# Designing a nanobody against the helix and strand face of a YCII-related domain protein

The most distinctive residue of this site is an arginine in the middle of a target helix. Its positive charge invites an acid from the binder, while its long side chain offers a surface to lie against. Around it are a lysine, small and greasy helix residues, and a neighboring strand carrying a glutamate. The target is a YCII-related domain-containing protein from Actinomycetota, and the binder is a nanobody. All structures and binding changes here are computed, with nothing tested in the lab.

Target sequence: MKYAMLIYGDDSQWVDLPGEEKVKLRAEEMPRWVALFEELQKADPDVSGHELDGRTTAKVVRVRDGERIVTDGPFAETKEVVGGVFLADLPDLDEAIRLASQIPVAEMGSIEIRPVVQ

Starting nanobody: EVQLVESGGGQVETGGSLRLSCQASGSTSGLELQAWFRQRPGKEREFVATIDVDRGKPTYGSSVKGRFTISRDNAKSTVYLQMNSLKPEDTAVYYCYASRRFYESWGQGTQVTVSS

Numbering is sequential along each chain, not an antibody scheme.

The arginine is target Arg26. In the starting model, binder Glu32 (CDR1) forms a salt bridge with it, and binder Asp52 (CDR2) does the same with target Lys22. Binder Leu33 sits against target Trp14, Lys22 and Val23. From CDR3, binder Arg100 pairs with target Glu51, and binder Phe102 reaches target Ile7, Trp33, Glu51 and Gly84. Each candidate below is compared with the parent sequence, meaning the best design so far.

## 1. Leu33→Met

This CDR1 swap makes predicted binding weaker, and the parent sequence stays as it is. In the parent, Leu33 rests on target Trp14, Lys22 and Val23. The candidate has no reliable modelled interface, so its new contacts can't be read. Methionine is also hydrophobic but more flexible, which may suit this spot less well.

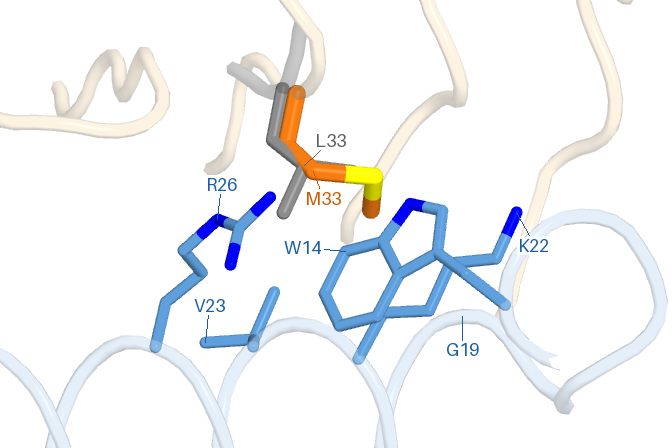
Leu33→Met, with the old side chain in gray, the new one in orange and target residues including Trp14, Lys22 and Val23 in blue. In every panel, a dashed line is a polar contact in that particular model; the description keeps to bonds found in a majority of the models.

## 2. Leu33→Gly + Thr50→Ile + Asp52→Gly

Together, these CDR1 and CDR2 swaps have a strongly negative predicted effect, and none is kept. The parent's Leu33 covers target Trp14, Lys22 and Val23, its Thr50 touches target Gly19 and Val23, and its Asp52 pairs with target Lys22. No dependable pose emerges for the candidate. Glycine can supply neither leucine's greasy surface nor aspartate's charge, a likely part of the loss, though the three swaps can't be separated.

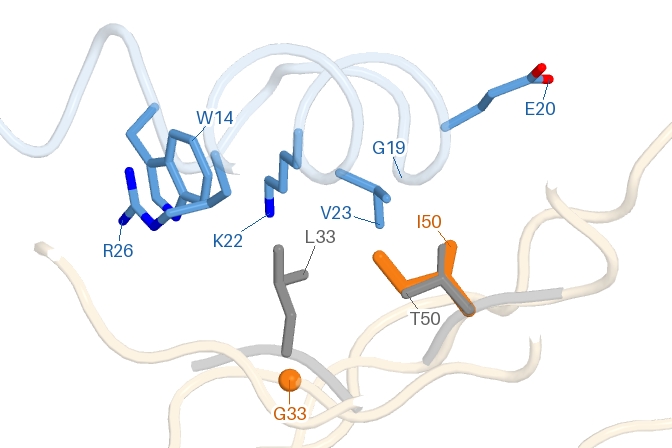
Leu33→Gly and Thr50→Ile, laid onto the earlier pose near target Trp14, Gly19, Lys22 and Val23.

## 3. Ala35→Thr + Ser99→Thr + Arg100→Lys

With one swap in CDR1 and two in CDR3, this candidate ranks better, and all three changes enter the parent sequence. Residue 35 goes from slight contact with target Val23 to resting firmly against it. Residue 99 stays against target Arg26. Residue 100 gives up its salt bridge with target Glu51 and keeps only light contact there, while neighboring Arg101 loses its packing on Arg26. The fuller contact of Thr35 may help, but the gain belongs to the set, and nothing here shows that losing the salt bridge is useful in itself.

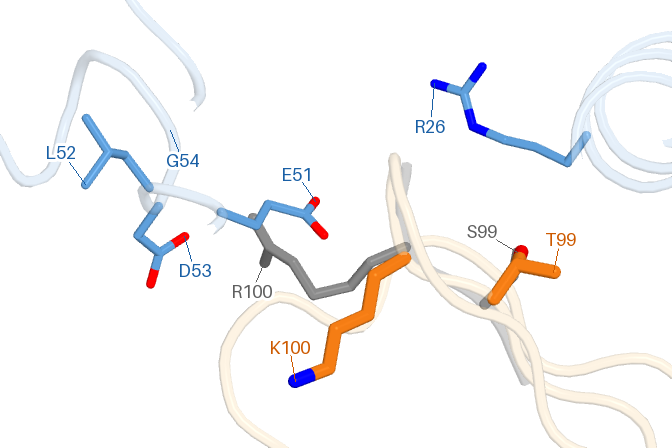
Ser99→Thr and Arg100→Lys near target Arg26 and Glu51.

## 4. Arg101→Leu

For this CDR3 swap, predicted binding is essentially unchanged, so the parent sequence keeps Arg101. The arginine lies close to target Arg26, a neighbor of like charge, and its backbone hydrogen-bonds to target Trp33 and Glu51. Leu101 keeps those backbone bonds and packs on target Glu51 and Val105. Relief from the like charge and the loss of a polar side chain may roughly cancel out.

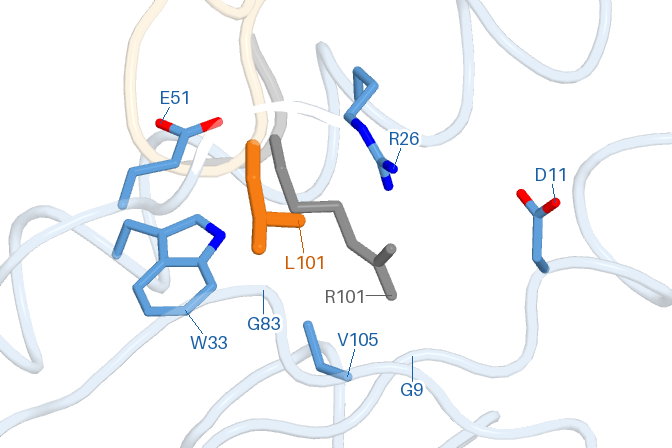
Arg101→Leu near target Arg26, Trp33, Glu51 and Val105.

## 5. Arg55→Asn + Arg101→His + Tyr103→Leu

Computed binding goes down sharply with this trio, which is set aside. Arg55, in CDR2, packs on target Val15 in the parent, whereas Asn55 finds no lasting contact. His101 packs on target Arg26 and Glu51 and keeps the backbone bonds. Leu103 touches only target Met30, and lightly, where Tyr103 also brushed Glu51. The shorter Asn55 probably can't reach as far as arginine, but the candidate doesn't show which swap does the damage.

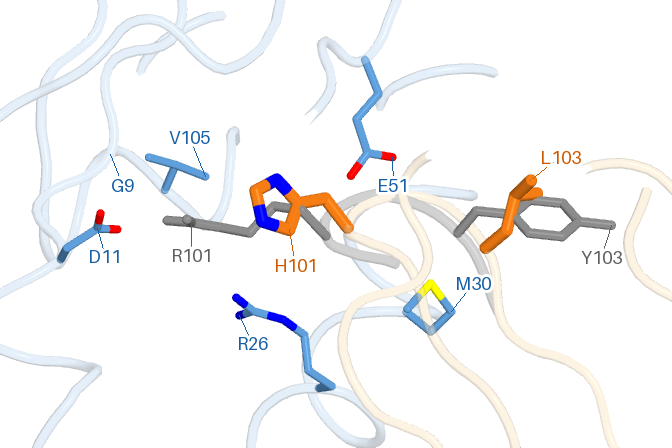
Arg101→His and Tyr103→Leu near target Arg26, Met30, Glu51 and Val105.

## 6. Phe102→Trp

Predicted binding is improved by this single CDR3 swap, and Trp102 joins the parent sequence. Phe102 already packs on target Ile7, Trp33, Glu51 and Gly84. Trp102 holds all of these, keeps the backbone hydrogen bond to Glu51, and adds target Phe37, Gly49, His50 and Phe86. Nearby, Thr99 now packs on target Met30, and Arg101 forms a salt bridge with target Glu29. The larger aromatic surface plausibly fills this mostly greasy pocket more fully.

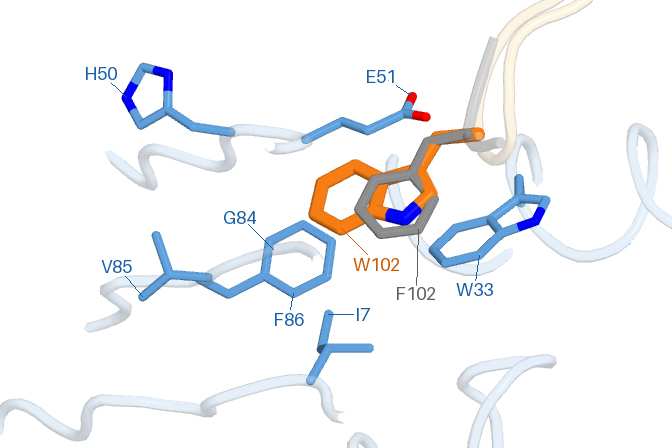
Phe102→Trp among target Ile7, Trp33, His50, Glu51 and Phe86.

## 7. Asp52→Ser + Thr59→Val + Thr99→Ile

This candidate ranks far worse, and the parent sequence is retained. There, Asp52 pairs with target Lys22, Thr59 packs on target Gly19, and Thr99 lies against target Arg26 and Met30. The model finds no trustworthy interface for the trio. Serine has no charge to offer Lys22, which may contribute, but the swaps at 59 and 99 are just as open to suspicion.

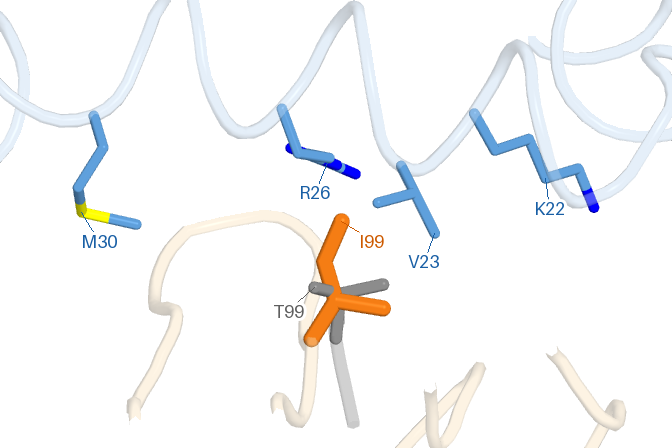
Thr99→Ile near target Lys22, Val23, Arg26 and Met30.

## 8. Asp52→Arg + Lys100→Gln + Tyr103→Ile

The predicted effect is heavily negative, and none of these swaps carries forward. Asp52 holds target Lys22 by opposite charge, Lys100 lightly touches target Arg26, Met30 and Glu51, and Tyr103 packs on target Phe37. Again no usable pose results. Arginine at 52 would set positive against positive, the clearest liability on paper, although the two CDR3 swaps travel with it.

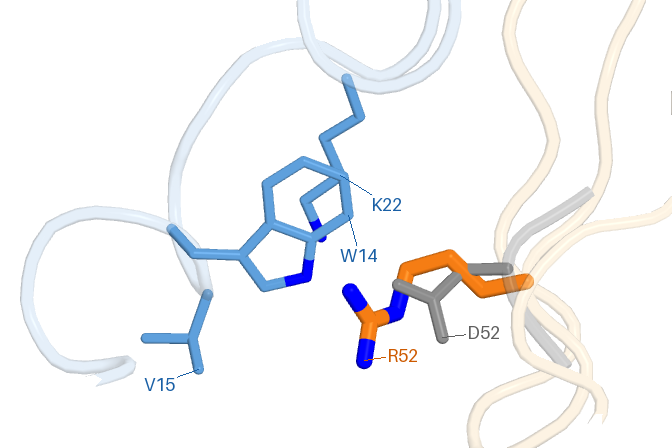
Asp52→Arg, laid onto the earlier pose near target Trp14, Val15 and Lys22.

## 9. Glu104→Pro

Alone, this CDR3 swap leaves predicted binding much weaker, so Glu104 stays. The glutamate packs on target Met30, while Pro104 packs on target Trp33 instead, and the whole binder shifts. Leu33 leaves target Trp14 for Arg26, Thr35 trades target Val23 for Met30, and the binder's framework Phe37 moves from target Val23 to Ala27. Proline's rigid ring may force the loop into a different path.

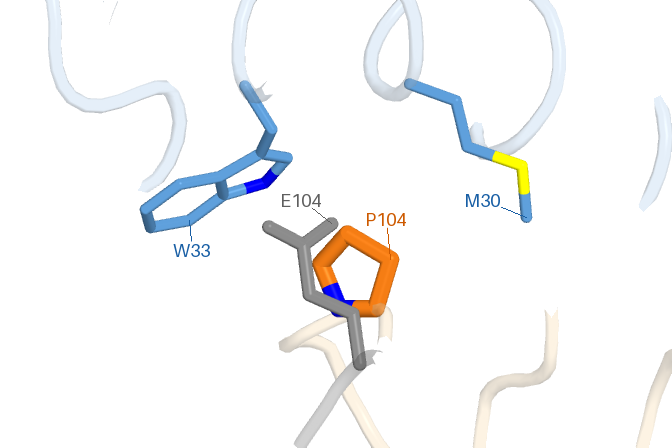
Glu104→Pro near target Met30 and Trp33, with the old binder laid onto the new pose.

## 10. Trp102→Pro

Predicted binding is greatly reduced by this swap, and the parent sequence keeps its tryptophan. Of Trp102's wide set of contacts, Pro102 retains only target Trp33 and Phe37, and the backbone bond to target Glu51 is gone. Thr99 also loses its packing on target Arg26. A small, non-aromatic ring can't cover the surface an indole does, which fits the size of the drop.

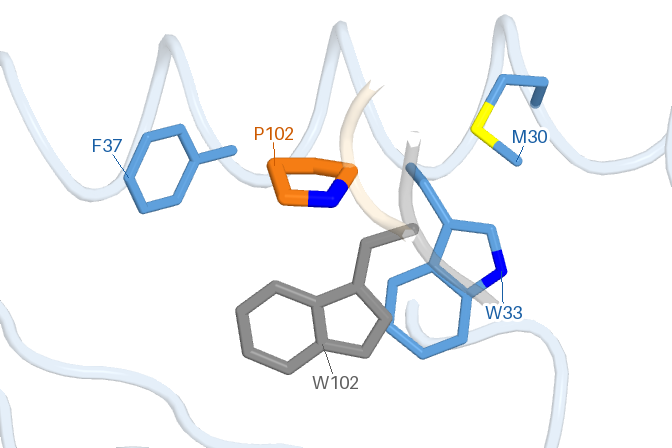
Trp102→Pro near target Met30, Trp33 and Phe37, with the old binder laid onto the new pose.

## 11. Lys100→Arg + Trp102→Tyr + Glu104→Ala

These three CDR3 swaps rank far worse together, and all are dropped. Arg100 regains packing and a salt bridge with target Glu51. Tyr102, however, touches only target Trp33 and Glu51, and Ala104 barely meets target Met30. Thr99 also loses target Arg26 and Met30. The restored charge pair evidently doesn't make up for the rest, and the smaller surface at 102 is a reasonable suspect, though not an isolated one.

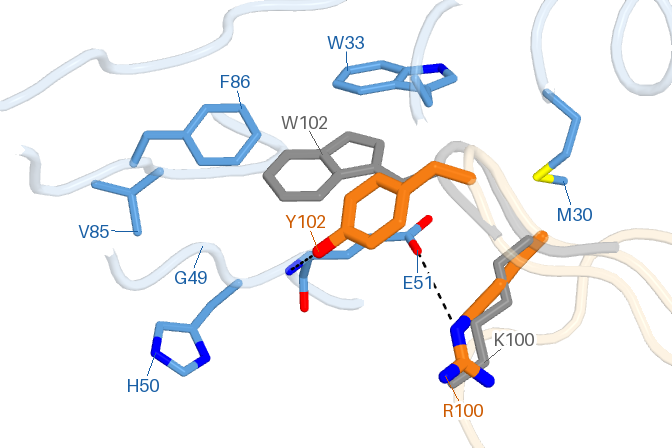
Lys100→Arg and Trp102→Tyr near target Trp33, His50, Glu51 and Phe86.

## 12. Thr35→Ile

This lone CDR1 swap sends computed binding down by a wide margin, and Thr35 remains. The contacts don't account for so large a fall: Ile35 still packs on target Val23, and the binder's Phe47 even gains contact there. The one listed loss is Thr99's packing on target Met30. Isoleucine is bulkier than threonine and lacks its hydroxyl, so either difference could matter.

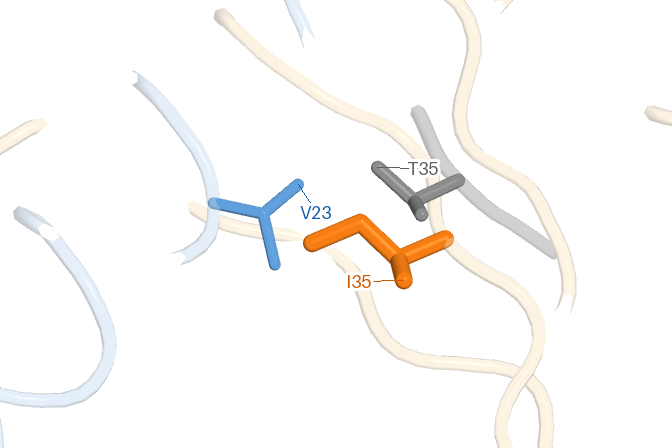
Thr35→Ile beside target Val23.

## 13. Ser29→Gly + Asp52→Thr + Thr99→Phe

As a group, these swaps make predicted binding far weaker, and the parent sequence holds. Ser29 only grazes target Asp53, so it has little contact to lose. Asp52 supplies the salt bridge to target Lys22, and Thr99 packs on target Arg26 and Met30. The candidate yields no pose worth reading. Threonine removes the charge at 52 and phenylalanine adds much bulk at 99; either may hurt, and the group can't say which.

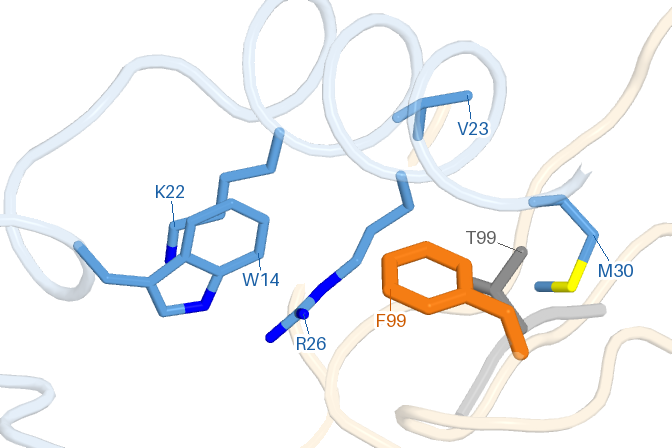
Thr99→Phe near target Lys22, Val23, Arg26 and Met30.

## 14. Trp102→Tyr

Tested by itself, this swap has a large negative predicted effect, and Trp102 stays. Tyr102 keeps target Ile7, Trp33 and Glu51 along with the backbone bond to Glu51, but gives up target Phe37, Gly49, His50, Gly84 and Phe86. Arg101's salt bridge with target Glu29 disappears as well. Tyrosine is aromatic but smaller and more polar at its tip, so it probably fills the pocket less well.

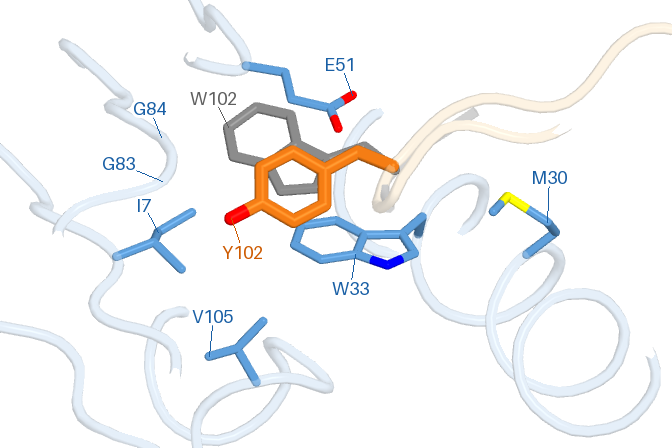
Trp102→Tyr among target Ile7, Trp33, Glu51 and Gly84.

## 15. Ser29→Phe + Gly30→Lys + Tyr97→Lys

This candidate ranks worse, and nothing from it is kept. Phe29 finds no lasting contact, and Lys30 touches target Asp53 as lightly as Gly30 did. The clearest change is in CDR3, where Tyr97 packs on target Val23 but Lys97 only skims target Ala27. A charged chain is a poor substitute for an aromatic one beside valine, a likely but unisolated cause.

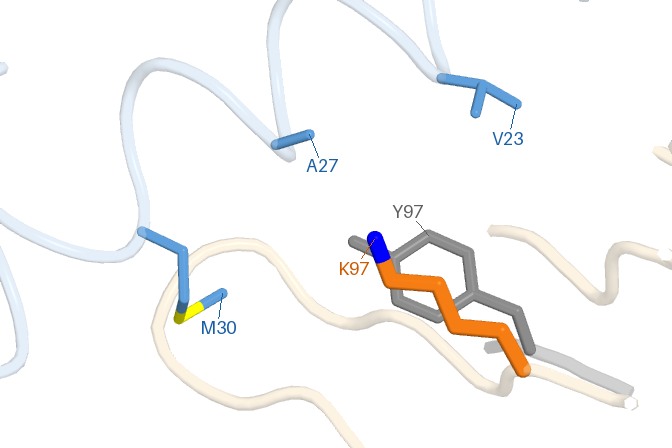
Tyr97→Lys near target Val23, Ala27 and Met30.

## 16. Gly30→Asn + Arg101→Lys + Glu104→Phe

Predicted binding is far weaker with this set, and the parent sequence is unchanged. In it, Gly30 sits lightly by target Asp53, Arg101 packs on target Arg26 and pairs with target Glu29, and Glu104 packs on target Met30. No settled pose is available to show what replaces them. Lysine preserves the charge at 101, so the exchange of an acid for a bulky aromatic at 104 may weigh more, but that is only a guess.

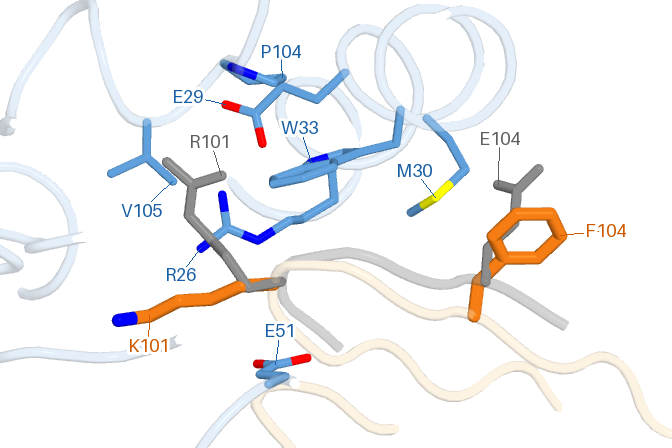
Arg101→Lys and Glu104→Phe near target Arg26, Glu29, Met30, Trp33 and Glu51.

## 17. Arg101→Asn

With this single swap, predicted binding is reduced, and Arg101 is retained. Asn101 hydrogen-bonds to target Arg26 and Glu51, and its backbone still bonds to Glu51. It loses the salt bridge with target Glu29 and the backbone bond to target Trp33. Asparagine is shorter and uncharged, so it can't replace that charge pair. Leu101 cost nothing clear earlier, but in that parent Arg101 had no such pair with Glu29.

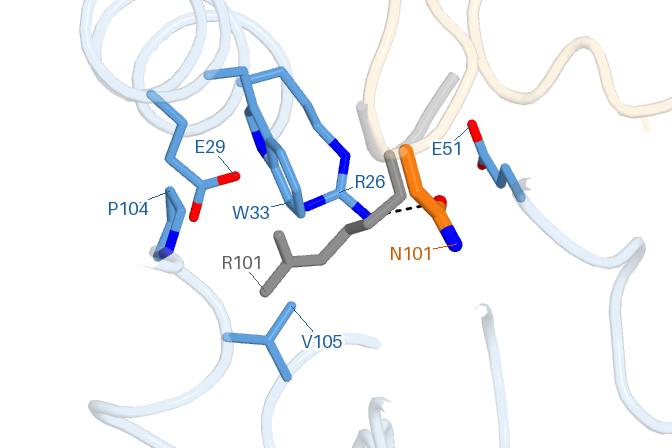
Arg101→Asn near target Arg26, Glu29, Trp33 and Glu51.

## The resulting design

The best design is the parent sequence left standing after candidate 17. It differs from the start by Ala35→Thr, Ser99→Thr, Arg100→Lys and Phe102→Trp, and its predicted binding is far stronger than the starting nanobody's.

Final nanobody: EVQLVESGGGQVETGGSLRLSCQASGSTSGLELQTWFRQRPGKEREFVATIDVDRGKPTYGSSVKGRFTISRDNAKSTVYLQMNSLKPEDTAVYYCYATKRWYESWGQGTQVTVSS

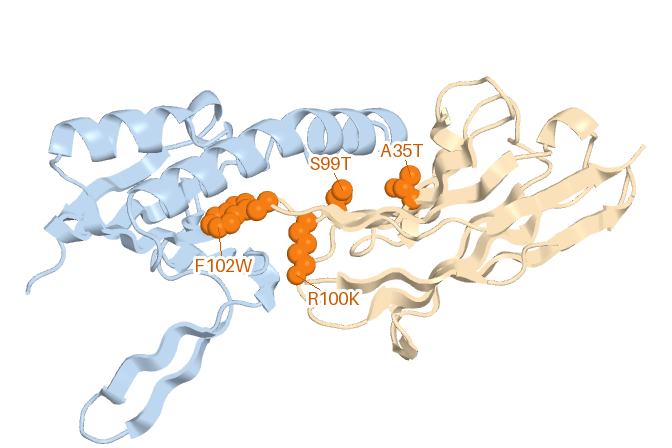
The whole final complex, with the target in pale blue, the binder in pale orange and the side chains that differ from the start as orange spheres.

## What this target wants from a binder

The predictions favor a large aromatic side chain at binder position 102, set among target Ile7, Trp33, Phe37, His50 and Phe86. This is the best-supported lesson: tryptophan ranks above phenylalanine, and tyrosine and proline each fall far behind when tested alone.

Along the helix, they favor leucine at 33 and threonine at 35. Methionine at 33 and isoleucine at 35 both lose ground alone, so being hydrophobic isn't enough; fit appears to matter. Threonine at 35 arrived with two other swaps, so its own share of that gain is unknown.

Charge should complement the target. An acid at 52 faces target Lys22, and every candidate that removes it ranks far worse, though always with other swaps alongside. Glu32 plays the matching role for target Arg26 but was never varied. At 101, arginine beats asparagine once it pairs with target Glu29, while leucine was about equal before tryptophan arrived at 102. Lysine at 100 belongs to the best design, yet its separate effect is untested.

Glu104 is worth keeping and proline there worth avoiding, since that swap alone shifts the pose. Tyrosine at 97 and 103, arginine at 55 and threonine at 59 and 99 look sensible to preserve, but the evidence comes only from combined swaps. The open question most worth testing is which of the three changes made together at 35, 99 and 100 carries their predicted benefit.